# Fitting a minibinder to UPF0102 protein CO127_02330

The surface covered by this 84-residue minibinder centred on a helix of its target, the UPF0102 protein CO127_02330 from Ignavibacteria. The site took in the loop after that helix, the start of the next strand, and a separate patch nearer the N-terminus.

Target sequence: MDESTRMIGDEGENAAVDFLQKNGFEIIERNYRYGKIGEIDIVAKDLSDGYTVFIEVKSRKTTYYGLPEEAITKNKQRQMRRMGTLYLYDKCLDEILCRFDVITVLNEDKDNPVINHYKNVIQLY

Starting binder: QKNEVELVIQGMEKPKGEQRSKRVRLKKPPSELSKEELEKLISIAEEFASNAMVALAPKGGGEKDIEFYDVDELIEILRELLNQ

The predicted pose of the binder on its target:
Amino acid sequence: MDESTRMIGDEGENAAVDFLQKNGFEIIERNYRYGKIGEIDIVAKDLSDGYTVFIEVKSRKTTYYGLPEEAITKNKQRQMRRMGTLYLYDKCLDEILCRFDVITVLNEDKDNPVINHYKNVIQLY
Amino acid sequence: QKNEVELVIQGMEKPKGEQRSKRVRLKKPPSELSKEELEKLISIAEEFASNAMVALAPKGGGEKDIEFYDVDELIEILRELLNQ
């Protein structure tokens, strides 16, 4: 991973966290990783309904084609489900409500990032 | 126990339409379960939509011992075991 790609990702994740905290989410964990199996960008609790929410953060380009839910492949959805299930196993959590969200960040102006939050992206199918 | 397996299912529960998780503890790996135990596990798995995700891990195992299935894949495996 080159340095510029890593820096852009970090800025996007920070913007997503700030957005979530201002919009009724509690951040449980950032950058969860389980060995080489994979990672989850943000795990949060939606304080409005009590859901545990597994969140992928994507930086957007101005030329990005399509909505993130339209761009999420079957393989990516399976990996997201896999990591959410692994998180529950690893943390010994049981009988909880959870969902998968995507946050996109357009960070052309670092003071005014454009955030889109797509809720419950896997259930759309 | 030395042969115990934990199984976590996460996905849409069919009658309720809610995303749920359920943990199932097995005294033995699925290949060693009795027909009654297999039928019970299949019944639990069938409560979920076919794309629900299963993580299956032996107690005391590591990263490389964790198996993942879509729930319909697990059900097929369990039914094949029933027919042995």

All structures and binding effects here were computed, and none was checked by experiment. Each step mutated the best binder so far, called the parent, and was compared with it.

Step 1. N3D+S21W+M53E made predicted binding far weaker, and the model could not place the binder reliably. Binder Ser21 had hydrogen-bonded to the backbone of target Glu95, and Met53 had rested against the target helix. Bulk at the first site or charge at the second may have been disruptive. Binder Asn3 had made no lasting contact.

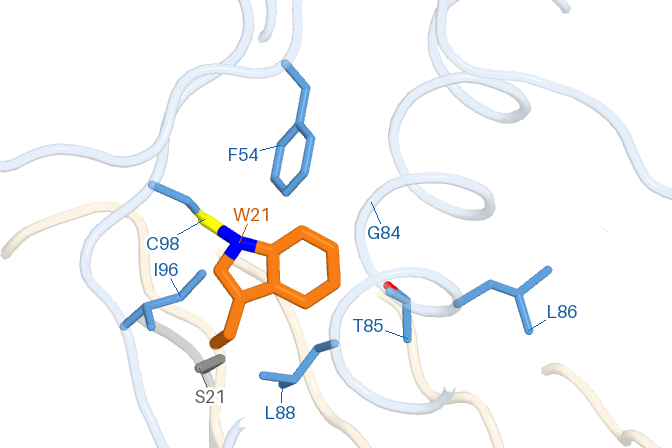
S21W near target Leu88, Ile96 and Cys98, with the old side chain in gray, the new one in orange and target residues in blue. Only one of the repeated predictions is pictured each time, with dashes for its possible hydrogen bonds; only those that persist from model to model count as bonds in the text.

Step 2. A55L strengthened predicted binding and gave a new parent. On the binder's third strand, alanine had only grazed target Thr85, whereas leucine reached Thr85, Leu86 and Tyr89. The longer nonpolar side chain probably filled empty space against the helix.

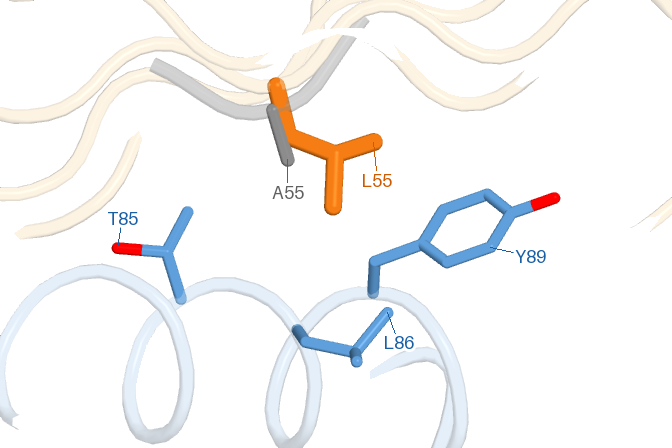
A55L with target Thr85, Leu86 and Tyr89.

Step 3. Q10L+K16Q+L55M left predicted binding about the same, so the parent stayed. Leu10, on the binder's first strand, added target Gly84 and Phe100 to glutamine's contacts, but Met55 lost target Thr85. A gain and a loss may have cancelled. Binder position 16 remained outside the interface.

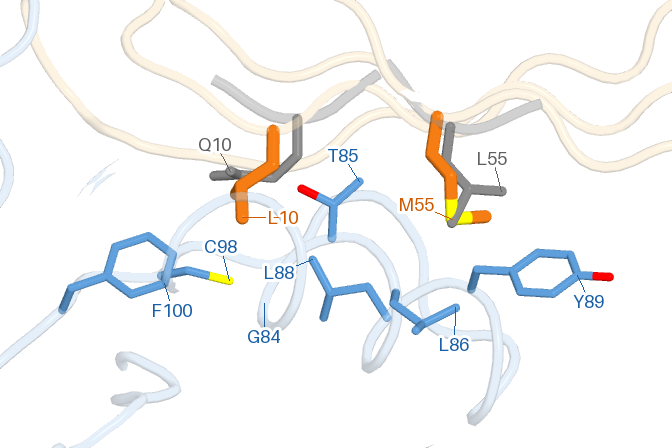
Q10L and L55M with target Gly84, Thr85, Leu86, Tyr89 and Phe100.

Step 4. With E6P+S21A+F68W, predicted binding was weaker. Binder Pro6 lost glutamate's contact with target Tyr89, and proline generally suits strands poorly. Binder Ala21 made backbone hydrogen bonds with target Glu95 and Ile96, while Trp68 traded target Ile37 for Thr85. The binder's Asp70 also lost its salt bridge to target Arg81. No single cause could be isolated.

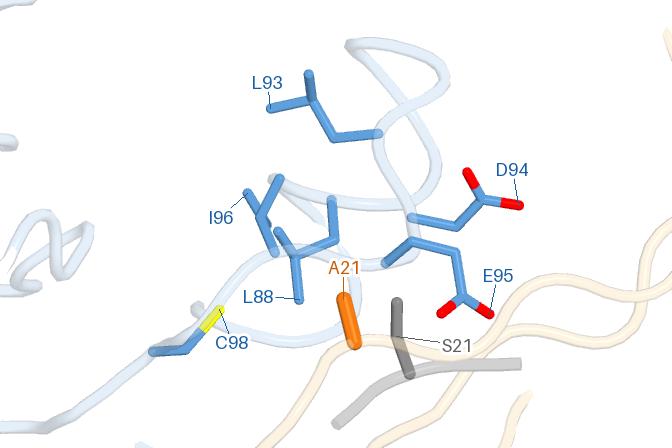
S21A with target Leu88, Glu95 and Ile96.

Step 5. R23A+A57L weakened predicted binding sharply. Arg23, on the binder's second strand, had hydrogen-bonded to the backbone of target Leu88 and Tyr89 and lain against Cys92 and Asp94. Alanine only brushed Asp94. Binder Leu57 touched target Tyr89 just as alanine had, so the vacated space at 23 seemed the likelier cause.

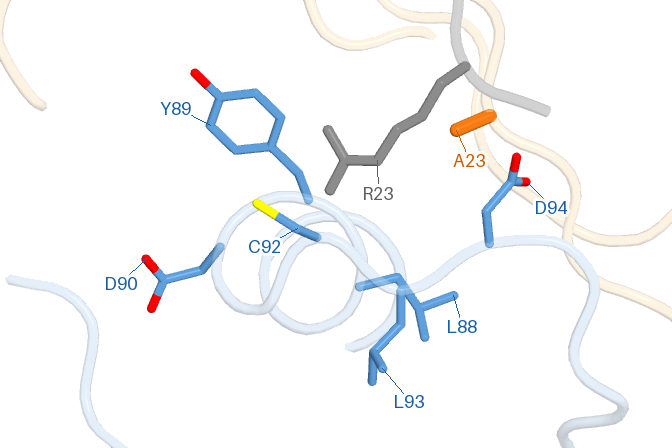
R23A with target Leu88, Tyr89, Cys92 and Asp94.

Step 6. E6L+N51D gave stronger predicted binding, and both mutations were carried forward. Binder Leu6 kept the contact with target Tyr89, offering its ring a nonpolar partner. Asp51, in a binder loop, retained the backbone hydrogen bond to target Arg81 and added a bond to the backbone of Tyr125. Either mutation could have supplied the gain.

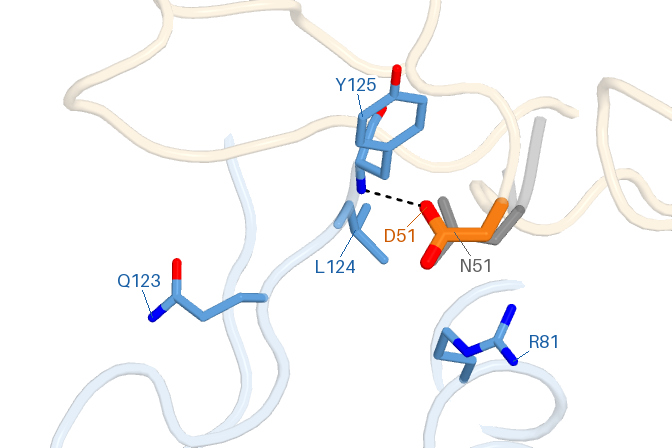
N51D with target Arg81, Leu124 and Tyr125.

Step 7. After L6Q+L55F+F68L, predicted binding was far weaker and the binder shifted position. Its Gln6 lost target Tyr89, Phe55 lost target Thr85, and Leu68 only skimmed target Ile37 and Arg82. Binder Val8 also left Thr85, suggesting a generally poorer fit along the helix.

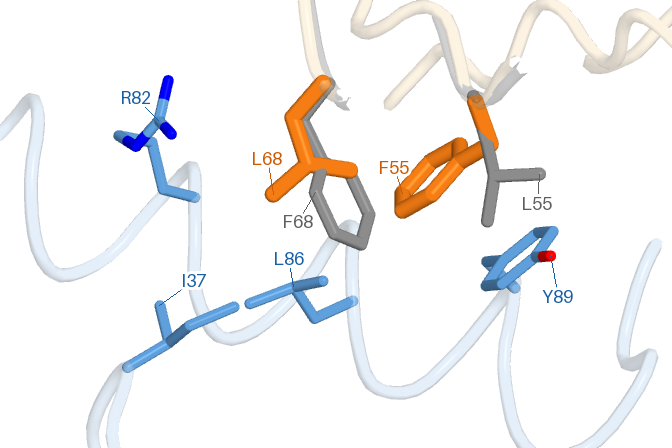
L55F and F68L with target Ile37, Arg82, Leu86 and Tyr89, the old binder overlaid on the new pose.

Step 8. R20Y+E63R+F68L made predicted binding much weaker. Binder Tyr20 kept none of arginine's contacts with target Glu95, Ile96 and Leu97. In a binder loop, Arg63 formed a salt bridge with target Asp90 but gave up glutamate's hydrogen bonds to the Lys36 and Ile37 backbone. Binder Leu68 touched target Arg82 and Leu86, yet Val8 came away from the helix. These scattered losses probably added up.

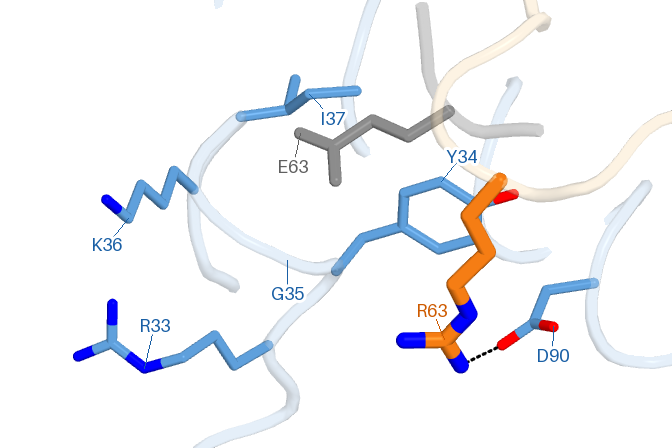
E63R with target Tyr34, Lys36, Ile37 and Asp90.

Step 9. Q10L+Q19M+R23F produced stronger predicted binding and became the parent. Binder Leu10 settled among target Gly84, Thr85, Leu88, Cys98 and Phe100. Where Gln19 had hardly reached the target, Met19 touched Cys98 and Phe100 and paired its backbone with that of Cys98. Binder Phe23 exchanged arginine's side-chain hydrogen bonds for contact with target Leu88 and Leu93. Nearby, binder Arg20 and Lys22 gained salt bridges to target Glu95. Together, the new side chains plausibly covered this largely hydrophobic patch better.

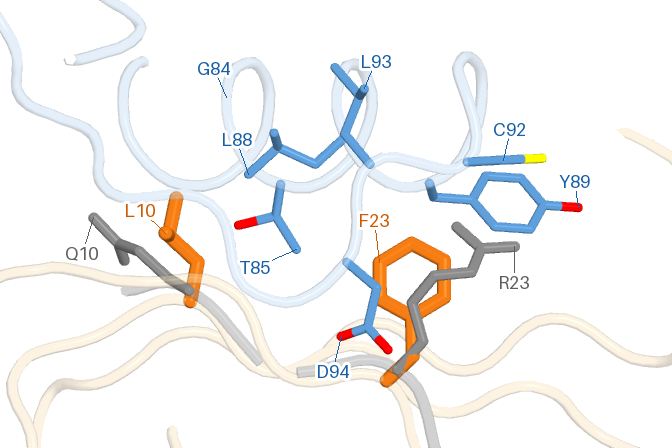
R23F and Q10L with target Gly84, Thr85, Leu88, Cys92 and Leu93.

Step 10. E18K made no clear difference to predicted binding and was not kept. Both side chains leaned on target Leu97 from a binder loop. That contact presumably used their carbon stems, leaving the charge unimportant.

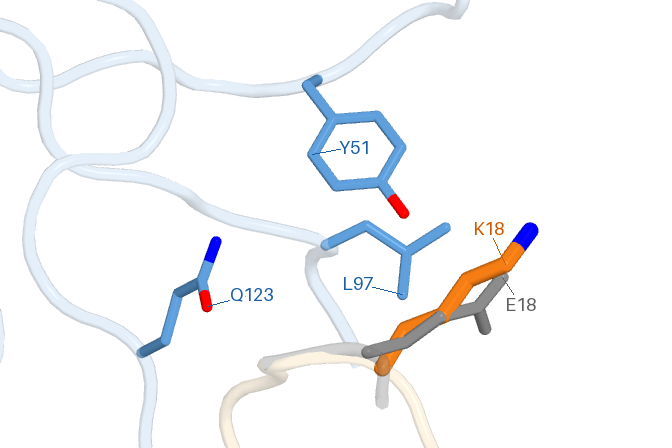
E18K with target Tyr51, Leu97 and Gln123.

Step 11. Under A52L, predicted binding grew weaker. Alanine in this binder loop had lightly touched target Arg81, and leucine made equally faint contact with target Leu124. The contacts did not explain the decline.

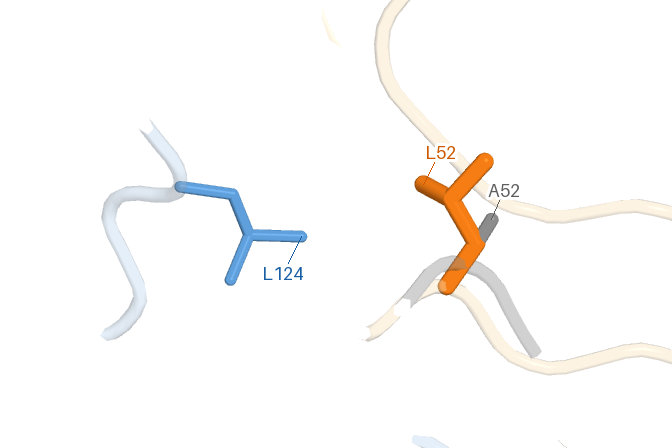
A52L with target Leu124.

Step 12. L10M+L55Y+I66L led to far weaker predicted binding. Binder Met10 swapped target Gly84 for Arg81, and Leu66 added target Ile37, although binder Glu63 lost target Tyr34. Like methionine and phenylalanine before it, tyrosine at binder position 55 missed target Thr85. Leucine's compact, branched shape may have fitted that spot best.

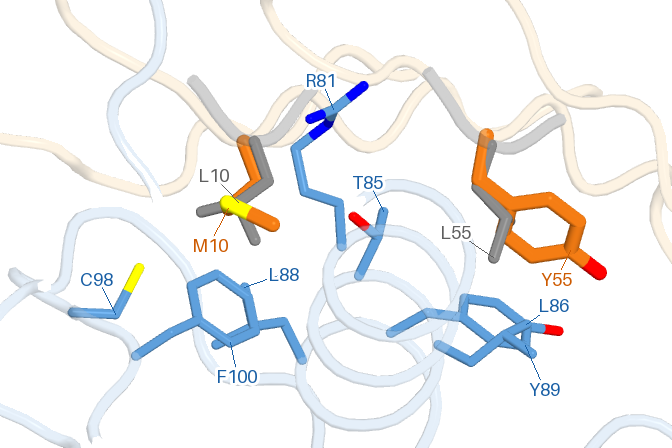
L10M and L55Y with target Arg81, Thr85, Leu86, Leu88 and Tyr89.

Step 13. M53W+E63D+F68W weakened predicted binding. Binder Trp53 reached target Arg78 but lost Arg81 and Arg82. The shorter Asp63 bonded to target Tyr34 instead of the Lys36 and Ile37 backbone. Binder Trp68 added target Thr85, while Asp70 lost its salt bridges to target Arg78 and Arg81. The bulky rings may have crowded that charged region.

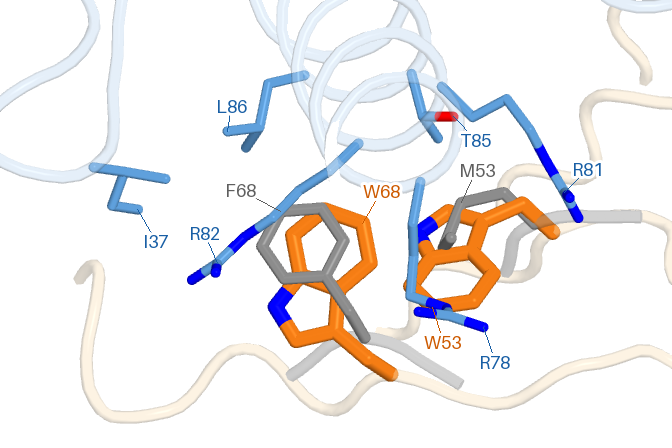
M53W and F68W with target Arg78, Arg81, Arg82, Thr85 and Leu86.

Step 14. Following F23Y+E63I+D70E, predicted binding held roughly steady, and the parent remained. Binder Tyr23 added hydrogen bonds to the target backbone around Leu88 and Cys92, and Glu70 preserved the salt bridges to target Arg78 and Arg81. Binder Ile63 still covered target Tyr34, Gly35 and Ile37 without glutamate's hydrogen bonds, so those were either dispensable or compensated for.

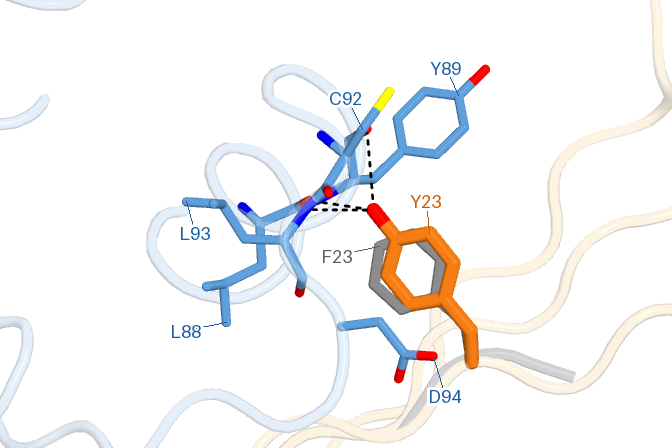
F23Y with target Leu88, Tyr89, Cys92, Leu93 and Asp94.

Step 15. F23I left predicted binding essentially unchanged and was set aside. Isoleucine lost target Leu88, which binder Ser21 picked up, but kept Cys92, Leu93 and Asp94. The site apparently did not require an aromatic ring.

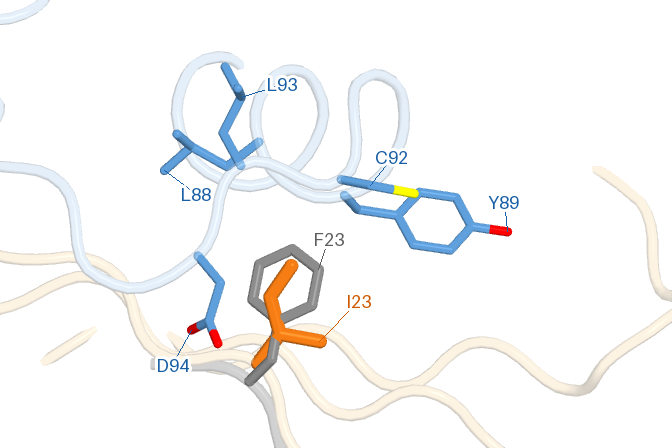
F23I with target Leu88, Cys92, Leu93 and Asp94.

Step 16. F23R+D70E resulted in weaker predicted binding. Binder Arg23 regained its hydrogen bonds to the backbone of target Leu88 and Tyr89 but no longer nestled against Leu88 and Leu93. Binder Ser21 also lost its bond to target Leu93. Since Glu70 kept its salt bridges and had been tolerated in step 14, arginine was the likelier culprit.

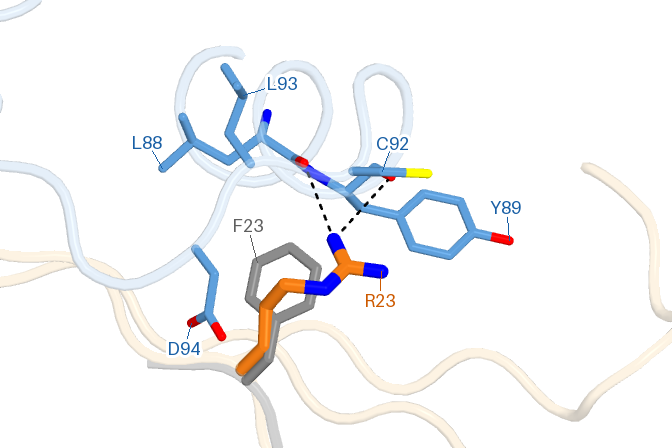
F23R with target Leu88, Tyr89, Cys92 and Leu93.

Step 17. With L10S+L55W, predicted binding became far weaker, and no dependable bound arrangement emerged. Both binder leucines had lain against the target helix. Serine was probably too small and polar for the patch around target Leu88 and Phe100, and tryptophan may have been too large beside Leu86 and Tyr89.

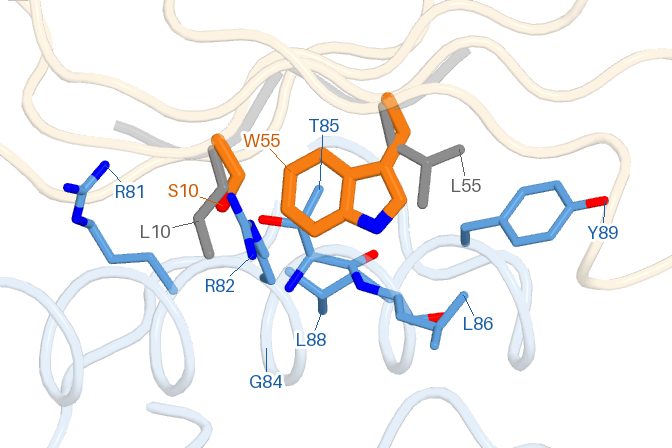
L10S and L55W with target Thr85, Leu86, Leu88 and Tyr89, the variant overlaid on the parent's pose.

Step 18. V8S+S21K+F23A greatly weakened predicted binding. Binder Ser8 lost target Tyr89 and scarcely met Thr85, while Ala23 had no stable contact. Binder Lys21 gained a salt bridge to target Asp94 but lost the backbone pairing with Glu95 and Ile96. Binder Met19 also unpaired from target Cys98, suggesting that the second strand had peeled away.

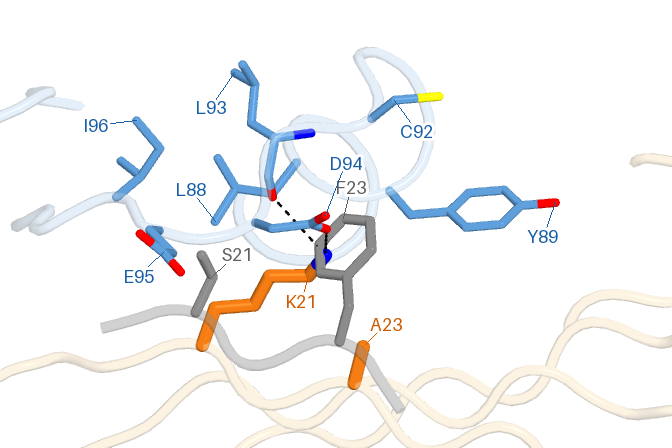
S21K and F23A with target Leu93, Asp94, Glu95 and Ile96.

Step 19. V8Y gave weaker predicted binding. Tyrosine kept target Tyr89 but exchanged Thr85 for Leu88. On the binder's second strand, Ser21 lost hydrogen bonds to target Leu93 and Glu95, and Arg20 lost its salt bridge to Glu95. The larger ring probably nudged that strand out of place.

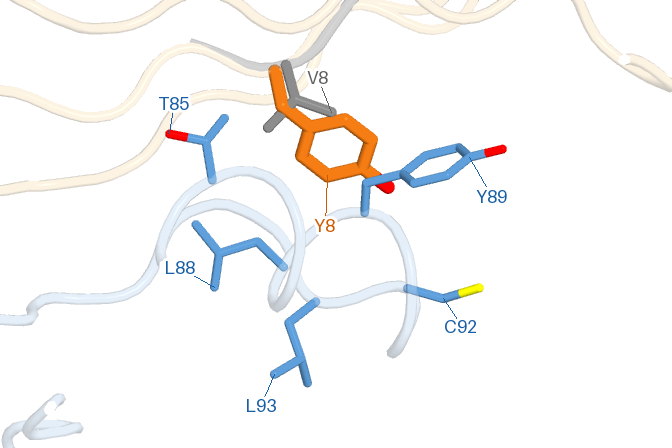
V8Y with target Thr85, Leu88 and Tyr89.

The best design was the one from step 9, carrying E6L+Q10L+Q19M+R23F+N51D+A55L. Its predicted binding was far stronger than the starting binder's, and its interface was modelled with confidence.

Final binder: QKNEVLLVILGMEKPKGEMRSKFVRLKKPPSELSKEELEKLISIAEEFASDAMVLLAPKGGGEKDIEFYDVDELIEILRELLNQ

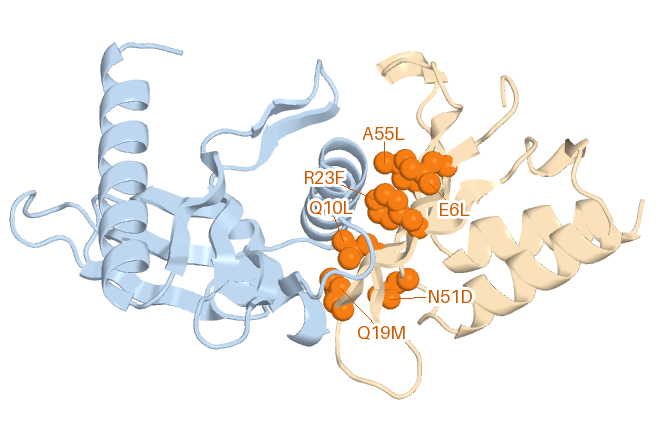
The final complex, with the target in pale blue, the binder in pale orange and side chains that differ from the start as orange spheres.

For this target, the predictions favored moderately sized nonpolar side chains around the helix at Thr85, Leu86, Leu88 and Tyr89. Binder Leu55 had the clearest support, and Val8 did better than tyrosine. The binder's Leu6, Leu10, Met19, Met53 and Phe68 completed the cover, though none was tested alone. Binder position 23 favored a substantial hydrophobic group against target Cys92 and Leu93, with phenylalanine and isoleucine comparable and tyrosine apparently tolerated.

Around that core, the preferred models paired the binder's second strand with the backbone of target Glu95, Ile96 and Cys98, keeping a small serine at 21. They placed binder Arg20 and Lys22 by target Glu95, and an acid at binder position 70 by target Arg78 and Arg81. Binder Asp51 and Glu63 held the edges.

The predictions disfavored leucine at binder position 52 and tyrosine at 8. Judging from combined mutations, they also argued against aromatic rings at 55, tryptophan at 53 or 68, leucine at 68, large residues at 21, serine at 8 or 10, and alanine at 23.